Designing a minibinder against an ABM domain-containing protein

The target is an ABM domain-containing protein with this sequence: MTIRVVAKNQVKPEKVQEFMGLCKNLVEETLKEEGCIEYGVYQELENPEALTMLEEWKDESSLDEHLKSNHFREIFPLLSECLEKETEISICRKKL

The starting binder has this sequence: SDELRAEYERLLEKAIAEFPVRAARQALLRILARYGAPGNPDAIDEIREIFEEIKAEVEAEQQ

Backbone model:
């Protein structure tokens, strides 16, 4: 069963452009990972500071390899510096 | 900073090596999410506290 990750970020208004630039690099490297089915960044239509990562992984092992990857470990702390508050992360097993 | 980066890399490597997979995932997510912005003198202490918190939970579950 695949793993769905939803990571909701509330970005400081003045940091949105910087956040998106970092995300672009993260997405490019992450899509090269074997277990990555989907990895994208979505901006709310009505709230441009609300950016959500929507991810899908083959299994938990694939997600864990992503979290240990150099690109995730290097970029995620820089993304976190752009935020108003800590990222809200839900890691779910797809049931249906 | 270089110092903060070195410390969280050290703690993450230790968690990956020593913790069960689920706890190592928690360590990765919480330590990396708890960032130390440049100029935050408490950032290193905060990630160490997170590490020790998870370690204590792992030890308790192994009782």
């Amino acid at each position: 069963m695949t793993i769905r990750v939803v990571a909701k970020n509330q970005v400081k208004p003045e940091k949105v452009q910087e956040f998106m630039g970092l995300c672009k690099n993260l997405v490019e490297e992450t899509l090269k990972e074997e277990g990555c089915i989907e990895y994208g960044v979505y901006q709310e239509l009505e709230n441009p500071e609300a950016l959500t990562m929507l991810e899908e992984w083959k299994d938990e092992s694939s997600l864990d390899e992503h979290l240990k990857s150099n690109h995730f470990r290097e970029i995620f702390p820089l993304l976190s510096e752009c935020l108003e508050k800590e990222t809200e992360i839900s890691i779910c097993r797809k049931k249906l | 900073s270089d110092e903060l980066r070195a410390e969280y890399e050290r703690l993450l490597e230790k968690a990956i090596a020593e913790f069960p997979v689920r706890a190592a995932r928690q360590a990765l997510l919480r330590i990396l999410a708890r960032y130390g912005a440049p100029g935050n003198p408490d950032a290193i202490d905060e990630i160490r506290e997170i590490f020790e918190e998870i370690k204590a939970e792992v030890e308790a579950e192994q009782q």

All structures and binding outcomes here are computed predictions, not measurements.

1. Mutating binder Glu13 to Leu is predicted to weaken binding. Glu13, in helix 1, only grazes target Arg73, yet the leucine variant cannot be placed reliably on the target. Losing a negative charge near that arginine may be the cause. The starting design remains the current lead.

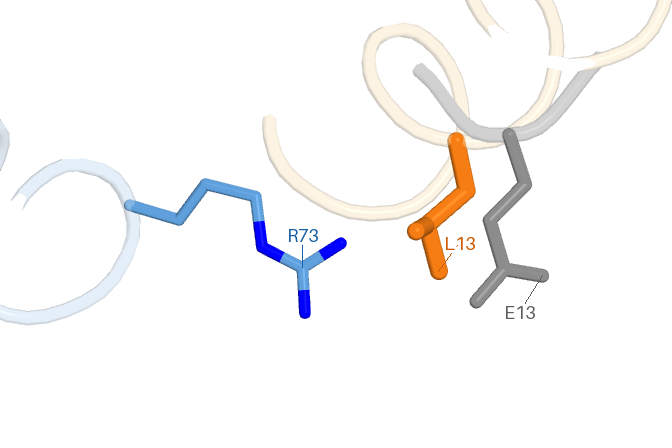
Glu13 to Leu beside target Arg73, with the old side chain gray, the new one orange and the target blue. Only one of the repeated predictions is pictured each time, with dashes for its possible hydrogen bonds; only those that persist from model to model count as bonds in the text.

2. Tyr35 to Pro is worth a look, because it improves predicted binding. In the loop after helix 2, tyrosine rests on target Glu81, whereas proline meets target Leu83, Lys85 and Glu86. Binder Ala33 gains packing and a backbone hydrogen bond with target Thr87, and binder Leu29 reaches target Ile91, though binder Leu32 leaves target Pro77. Proline's rigid ring may hold the loop in a better-fitting shape. The mutation is kept.

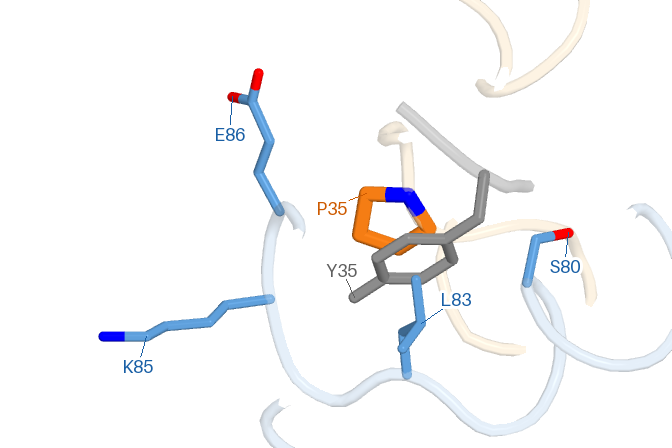
Tyr35 to Pro near target Ser80, Leu83, Lys85 and Glu86, with the old binder laid onto the new pose.

3. Introduced into the current lead, Ala37 to Gly produces a gain in predicted binding and is kept. This loop position brushes target Glu81 before, and target Pro77, Ser80 and Glu81 after. Such light contacts explain little, but glycine's backbone freedom may ease the turn.

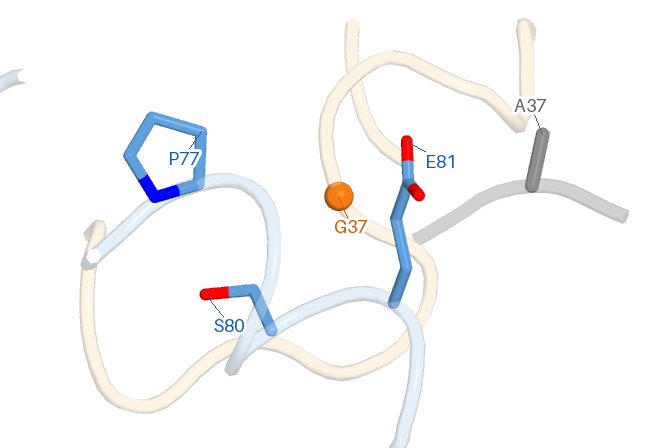
Ala37 to Gly near target Pro77, Ser80 and Glu81, overlaid in the new pose.

4. Together, Leu28 to Gly, Ala33 to Asn and Gly36 to Trp greatly weaken predicted binding, leaving no dependable pose. The original residues contact target Leu67, Thr87 and Ser80 respectively, the last two through backbone hydrogen bonds. Glycine removes packing and can loosen a helix, while the larger residues may crowd those bonds. No single mutation can be blamed.

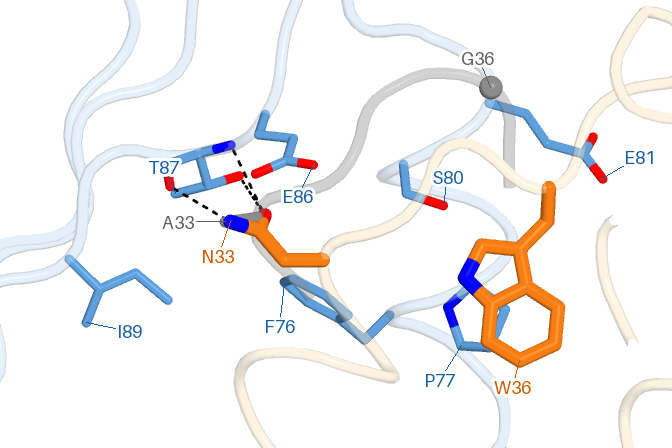
Ala33 to Asn and Gly36 to Trp, with target residues including Ser80 and Thr87.

5. Tyr8 to Ser deserves attention, because it severely impairs predicted binding. From helix 1, Tyr8 lies against target Pro77 and hydrogen-bonds to target Ser80. Serine keeps a hydroxyl but probably lacks the reach for either contact, and no convincing complex emerges.

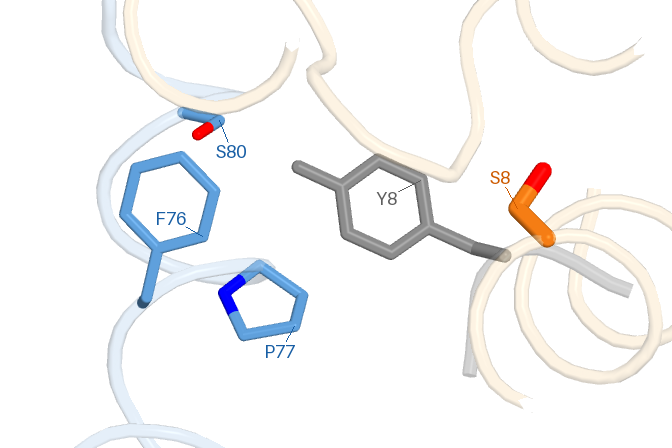
Tyr8 to Ser beside target Phe76, Pro77 and Ser80.

6. Introduced into the current lead, Glu13 to Val and Ile16 to Tyr produce a loss in predicted binding. In this lead, Glu13 packs against target Arg73 and forms a salt bridge with it, and valine does neither. Tyr16 keeps isoleucine's contact with target Lys68. New packing of binder Arg5 on target Pro77 and binder Leu12 on target Arg73 does not compensate. The lost charge pair is a plausible cause, though not isolated.

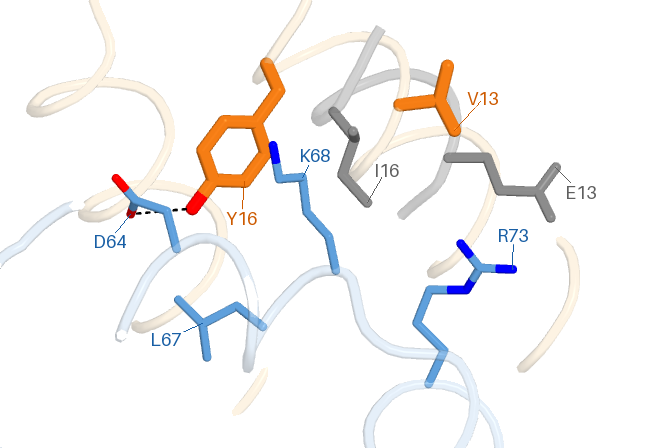
Glu13 to Val and Ile16 to Tyr, with target Asp64, Leu67, Lys68 and Arg73.

7. Pro35 to Leu sharply weakens predicted binding. Proline sits against target Leu83, Lys85 and Glu86, while leucine leaves the binder's placement uncertain. With both tyrosine and leucine faring worse, backbone constraint seems to matter more here than hydrophobic bulk.

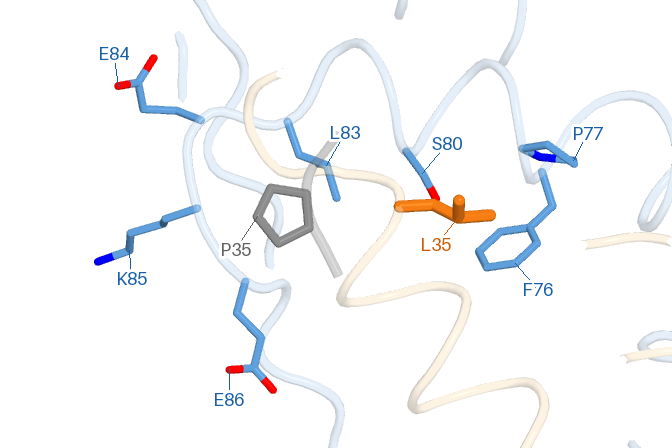
Pro35 to Leu, laid onto the earlier pose, with target residues including Leu83, Lys85 and Glu86.

8. The combination of Ile31 to Phe, Gly36 to His and Pro38 to Tyr is worth a look, because it greatly impairs predicted binding. Ile31 has no lasting target contact, but Gly36 bonds to the backbone of target Ser80, and Pro38 rests on target Pro77 and Glu81. The variant has no trustworthy pose. A distorted loop could explain this, though the three effects cannot be separated.

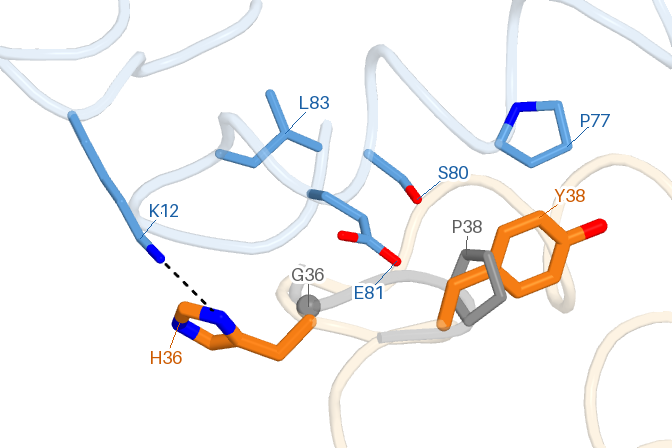
Gly36 to His and Pro38 to Tyr, with target residues including Pro77, Ser80 and Glu81.

9. In the current lead, Tyr8 to Phe, Arg25 to Ile and Leu32 to Thr produce a large loss in predicted binding, with no reliable complex. Phe8 lacks the hydroxyl that bonds to target Ser80. Ile25 cannot form arginine's salt bridges with target Glu60 and Asp64. Thr32 offers less hydrophobic surface where leucine meets target Phe72 and Phe76. Any of these could contribute.

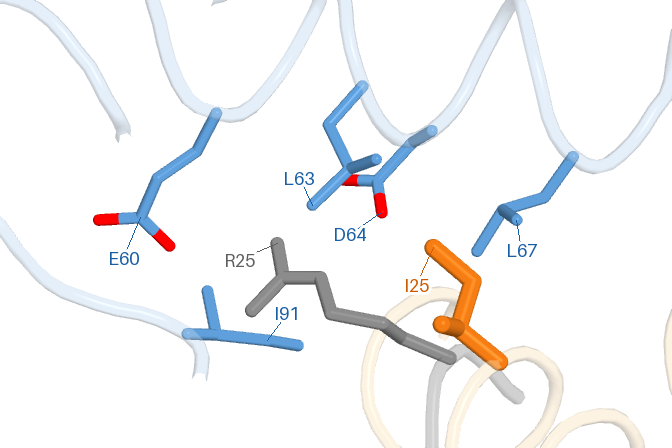
Arg25 to Ile, laid onto the earlier pose, with target residues including Glu60, Asp64 and Leu67.

10. Pro38 to His weakens predicted binding. Histidine does not maintain proline's packing against target Pro77 and Glu81. Farther away, binder Val21 loses target Asp64, suggesting that a loop change can shift how helix 2 sits.

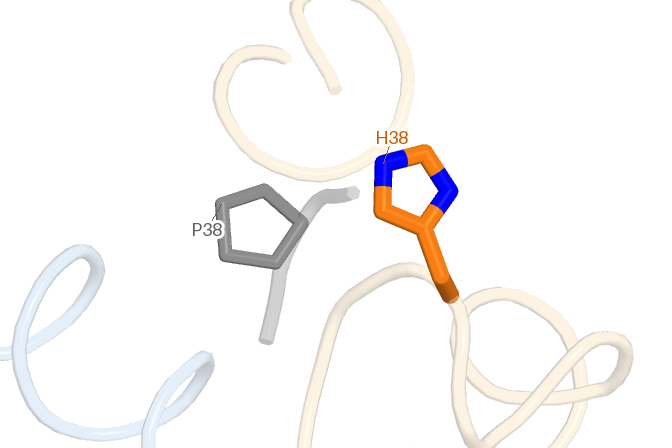
Pro38 to His, overlaid in the new pose, with no target residue close enough to draw.

11. Tyr8 to Lys merits a look, because it badly impairs predicted binding. Tyrosine's contacts with target Pro77 and Ser80 give way to an uncertain pose. Aromatic rings stack well on proline, and a flexible, charged chain is probably a poor substitute.

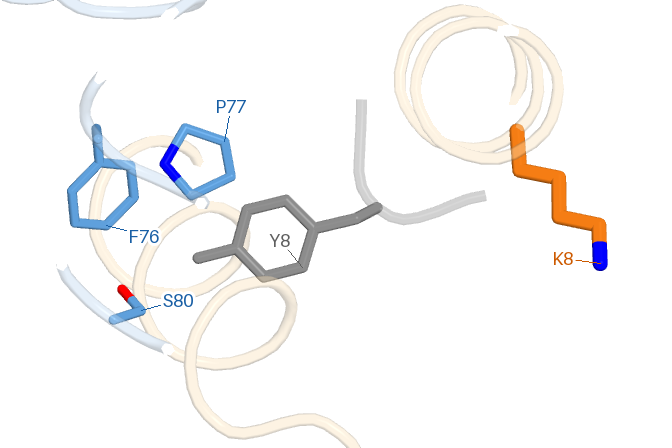
Tyr8 to Lys, laid onto the earlier pose, beside target Phe76, Pro77 and Ser80.

12. Introduced together, Glu9 to Met and Ala17 to Ser produce a gain in predicted binding, and both join the current lead. Glu9 has no stable target partner, whereas the nonpolar Met9 packs against target Pro77. Position 17 makes no steady contact either way. Methionine is the likelier contributor, but it is not tested alone.

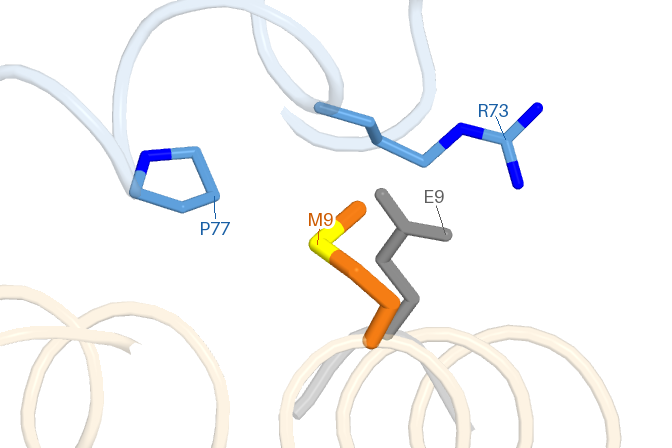
Glu9 to Met beside target Arg73 and Pro77.

13. Pro38 to Lys greatly weakens predicted binding. Like histidine, lysine gives up the packing on target Pro77 and Glu81. Binder Met9 moves from target Pro77 to Arg73, and binder Glu13 and Leu29 lose packing on target Arg73 and Ile89 respectively. Pro38 appears to help seat the whole binder.

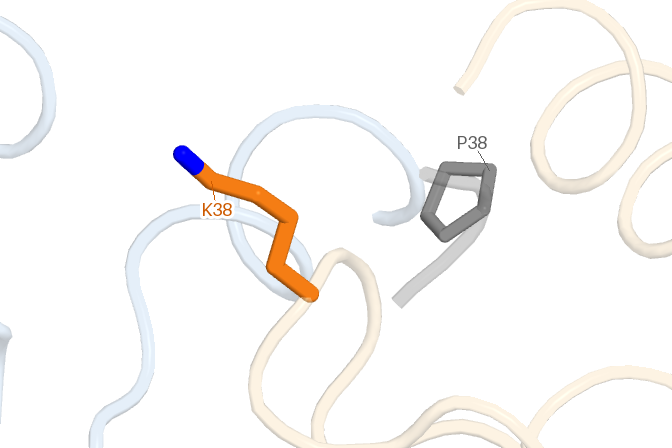
Pro38 to Lys, overlaid in the new pose, with no target residue near enough to show.

14. Ile16 to Leu is worth noting, because it impairs predicted binding. Both isomers lie against target Lys68 and Arg73 from helix 1, so the contacts do not explain the difference.

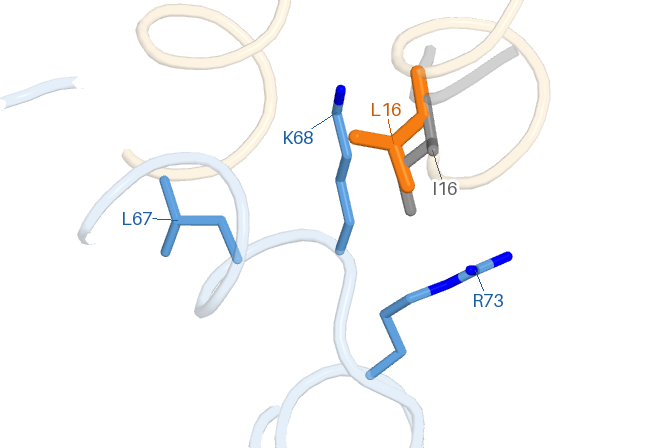
Ile16 to Leu beside target Leu67, Lys68 and Arg73.

15. Introduced into the current lead, Gly36 to Ser produces a loss in predicted binding. The backbone hydrogen bond to target Ser80 fades to a light touch. Binder Met9, Leu29 and Arg34 also lose packing on target Pro77, Ile89 and Glu86 respectively. The loop may need a backbone shape that glycine adopts most easily.

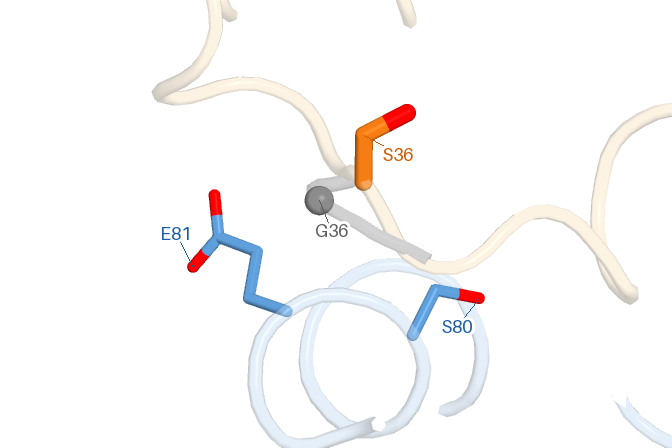
Gly36 to Ser beside target Ser80 and Glu81.

16. Together, Glu13 to Asp, Lys14 to Gln and Val21 to Pro strengthen predicted binding, and all are kept. The shorter Asp13 retains the salt bridge to target Arg73 without the packing, while binder Met9 now lies against that arginine. Position 14 still has no steady contact, and Pro21 only skims target Asp64, where valine packs. Binder Ile16, Leu28 and Arg34 lose packing on target Arg73, Leu67 and Glu86 respectively, so the contacts do not readily explain the gain.

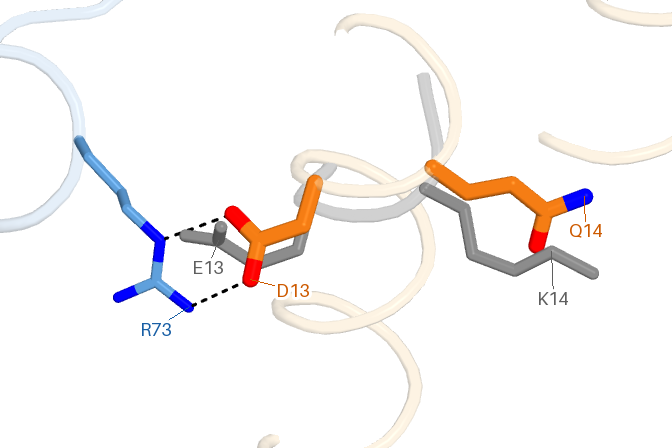
Glu13 to Asp and Lys14 to Gln, with target Arg73.

17. The variant with Met9 to Leu, Ala33 to Leu and Pro35 to Arg deserves a look, because it severely impairs predicted binding. Leu9 loses target Pro77 and scarcely reaches target Arg73. Leu33 packs against target Phe76, Thr87 and Ile89 but forfeits the backbone bond to Thr87. Arg35 trades proline's packing for a glancing contact with target Ser80, to which binder Leu32 no longer hydrogen-bonds. The added bulk apparently cannot offset the combined losses.

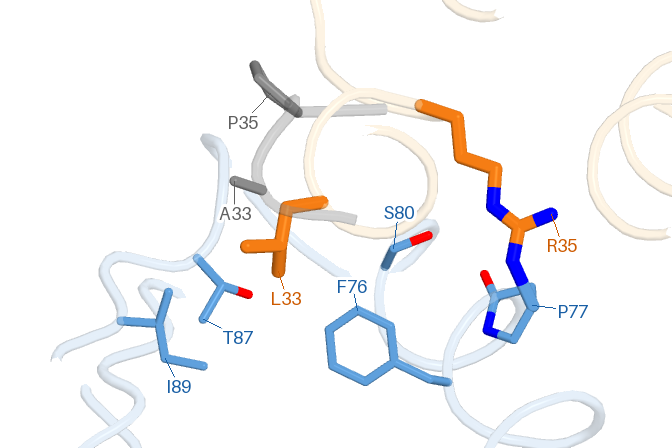
Ala33 to Leu and Pro35 to Arg, overlaid in the new pose, with target Phe76, Pro77, Ser80, Thr87 and Ile89.

18. Introduced into the current lead, Ile47 to Ala produces a gain in predicted binding and is kept. Neither residue, in helix 3, contacts the target steadily. Packing on target Glu86 passes from binder Pro35 to Arg34, so the effect is presumably indirect.

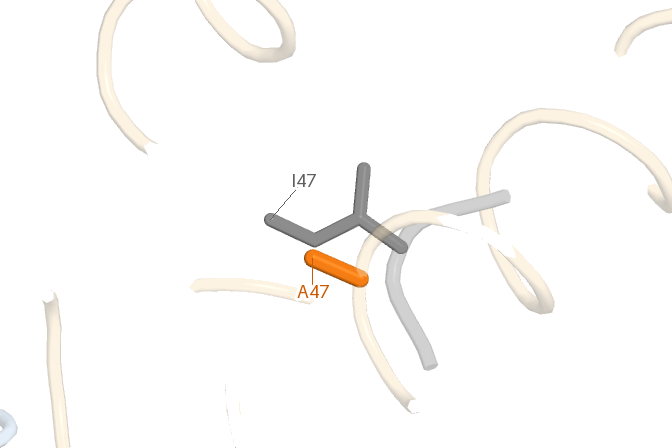
Ile47 to Ala, with no target residue close enough to draw.

19. Tyr8 to Asp with Leu29 to Ala greatly weakens predicted binding, and no credible pose remains. The pair removes the ring lying on target Pro77 and shortens the side chain reaching target Leu67 and Ile89. Other Tyr8 substitutions do great harm alone, so the cost of Ala29 is unknown.

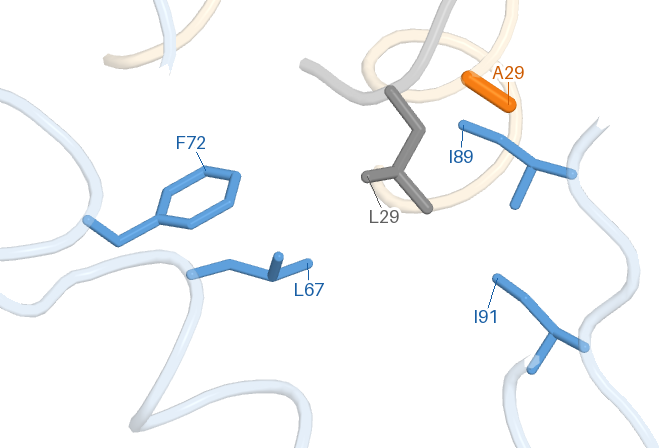
Leu29 to Ala beside target Leu67, Phe72, Ile89 and Ile91.

The best design is variant 18, predicted to bind far better than the start, with a confidently modelled interface. It carries Glu9 to Met, Glu13 to Asp, Lys14 to Gln, Ala17 to Ser, Val21 to Pro, Tyr35 to Pro, Ala37 to Gly and Ile47 to Ala.

Its sequence is: SDELRAEYMRLLDQAISEFPPRAARQALLRILARPGGPGNPDAIDEAREIFEEIKAEVEAEQQ

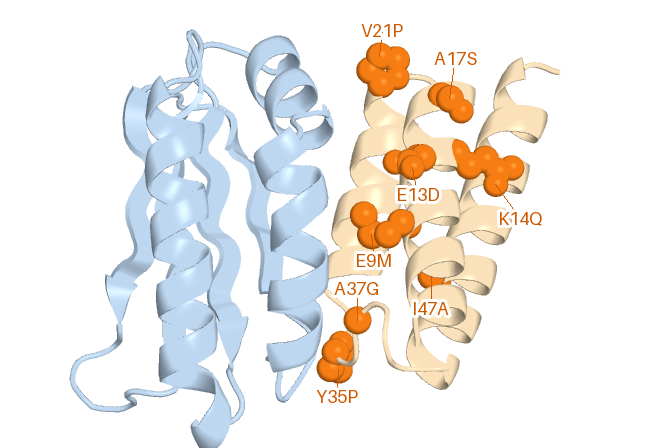
The final complex, with the target pale blue, the binder pale orange and the changed side chains as orange spheres.

The predictions favor a binder with hydrophobic packing flanked by complementary charges. On helix 1, this means tyrosine at 8 and probably methionine at 9 over target Pro77, an acidic residue at 13 for target Arg73, and isoleucine at 16 against target Lys68. On helix 2, leucines at 28, 29 and 32 cover target Leu67, Phe72, Phe76 and Ile89, while binder Arg22 pairs with target Glu60, and binder Arg25 with target Glu60 and Asp64. None of these helix 2 positions is tested alone.

The predictions also favor a compact loop with prolines at 35 and 38 and glycines at 36 and 37, with binder Ala33 and Gly36 bonding to the backbone of target Thr87 and Ser80. They argue against replacing those prolines, adding a side chain at 36, removing the ring at 8, or putting a hydrophobic residue at 13.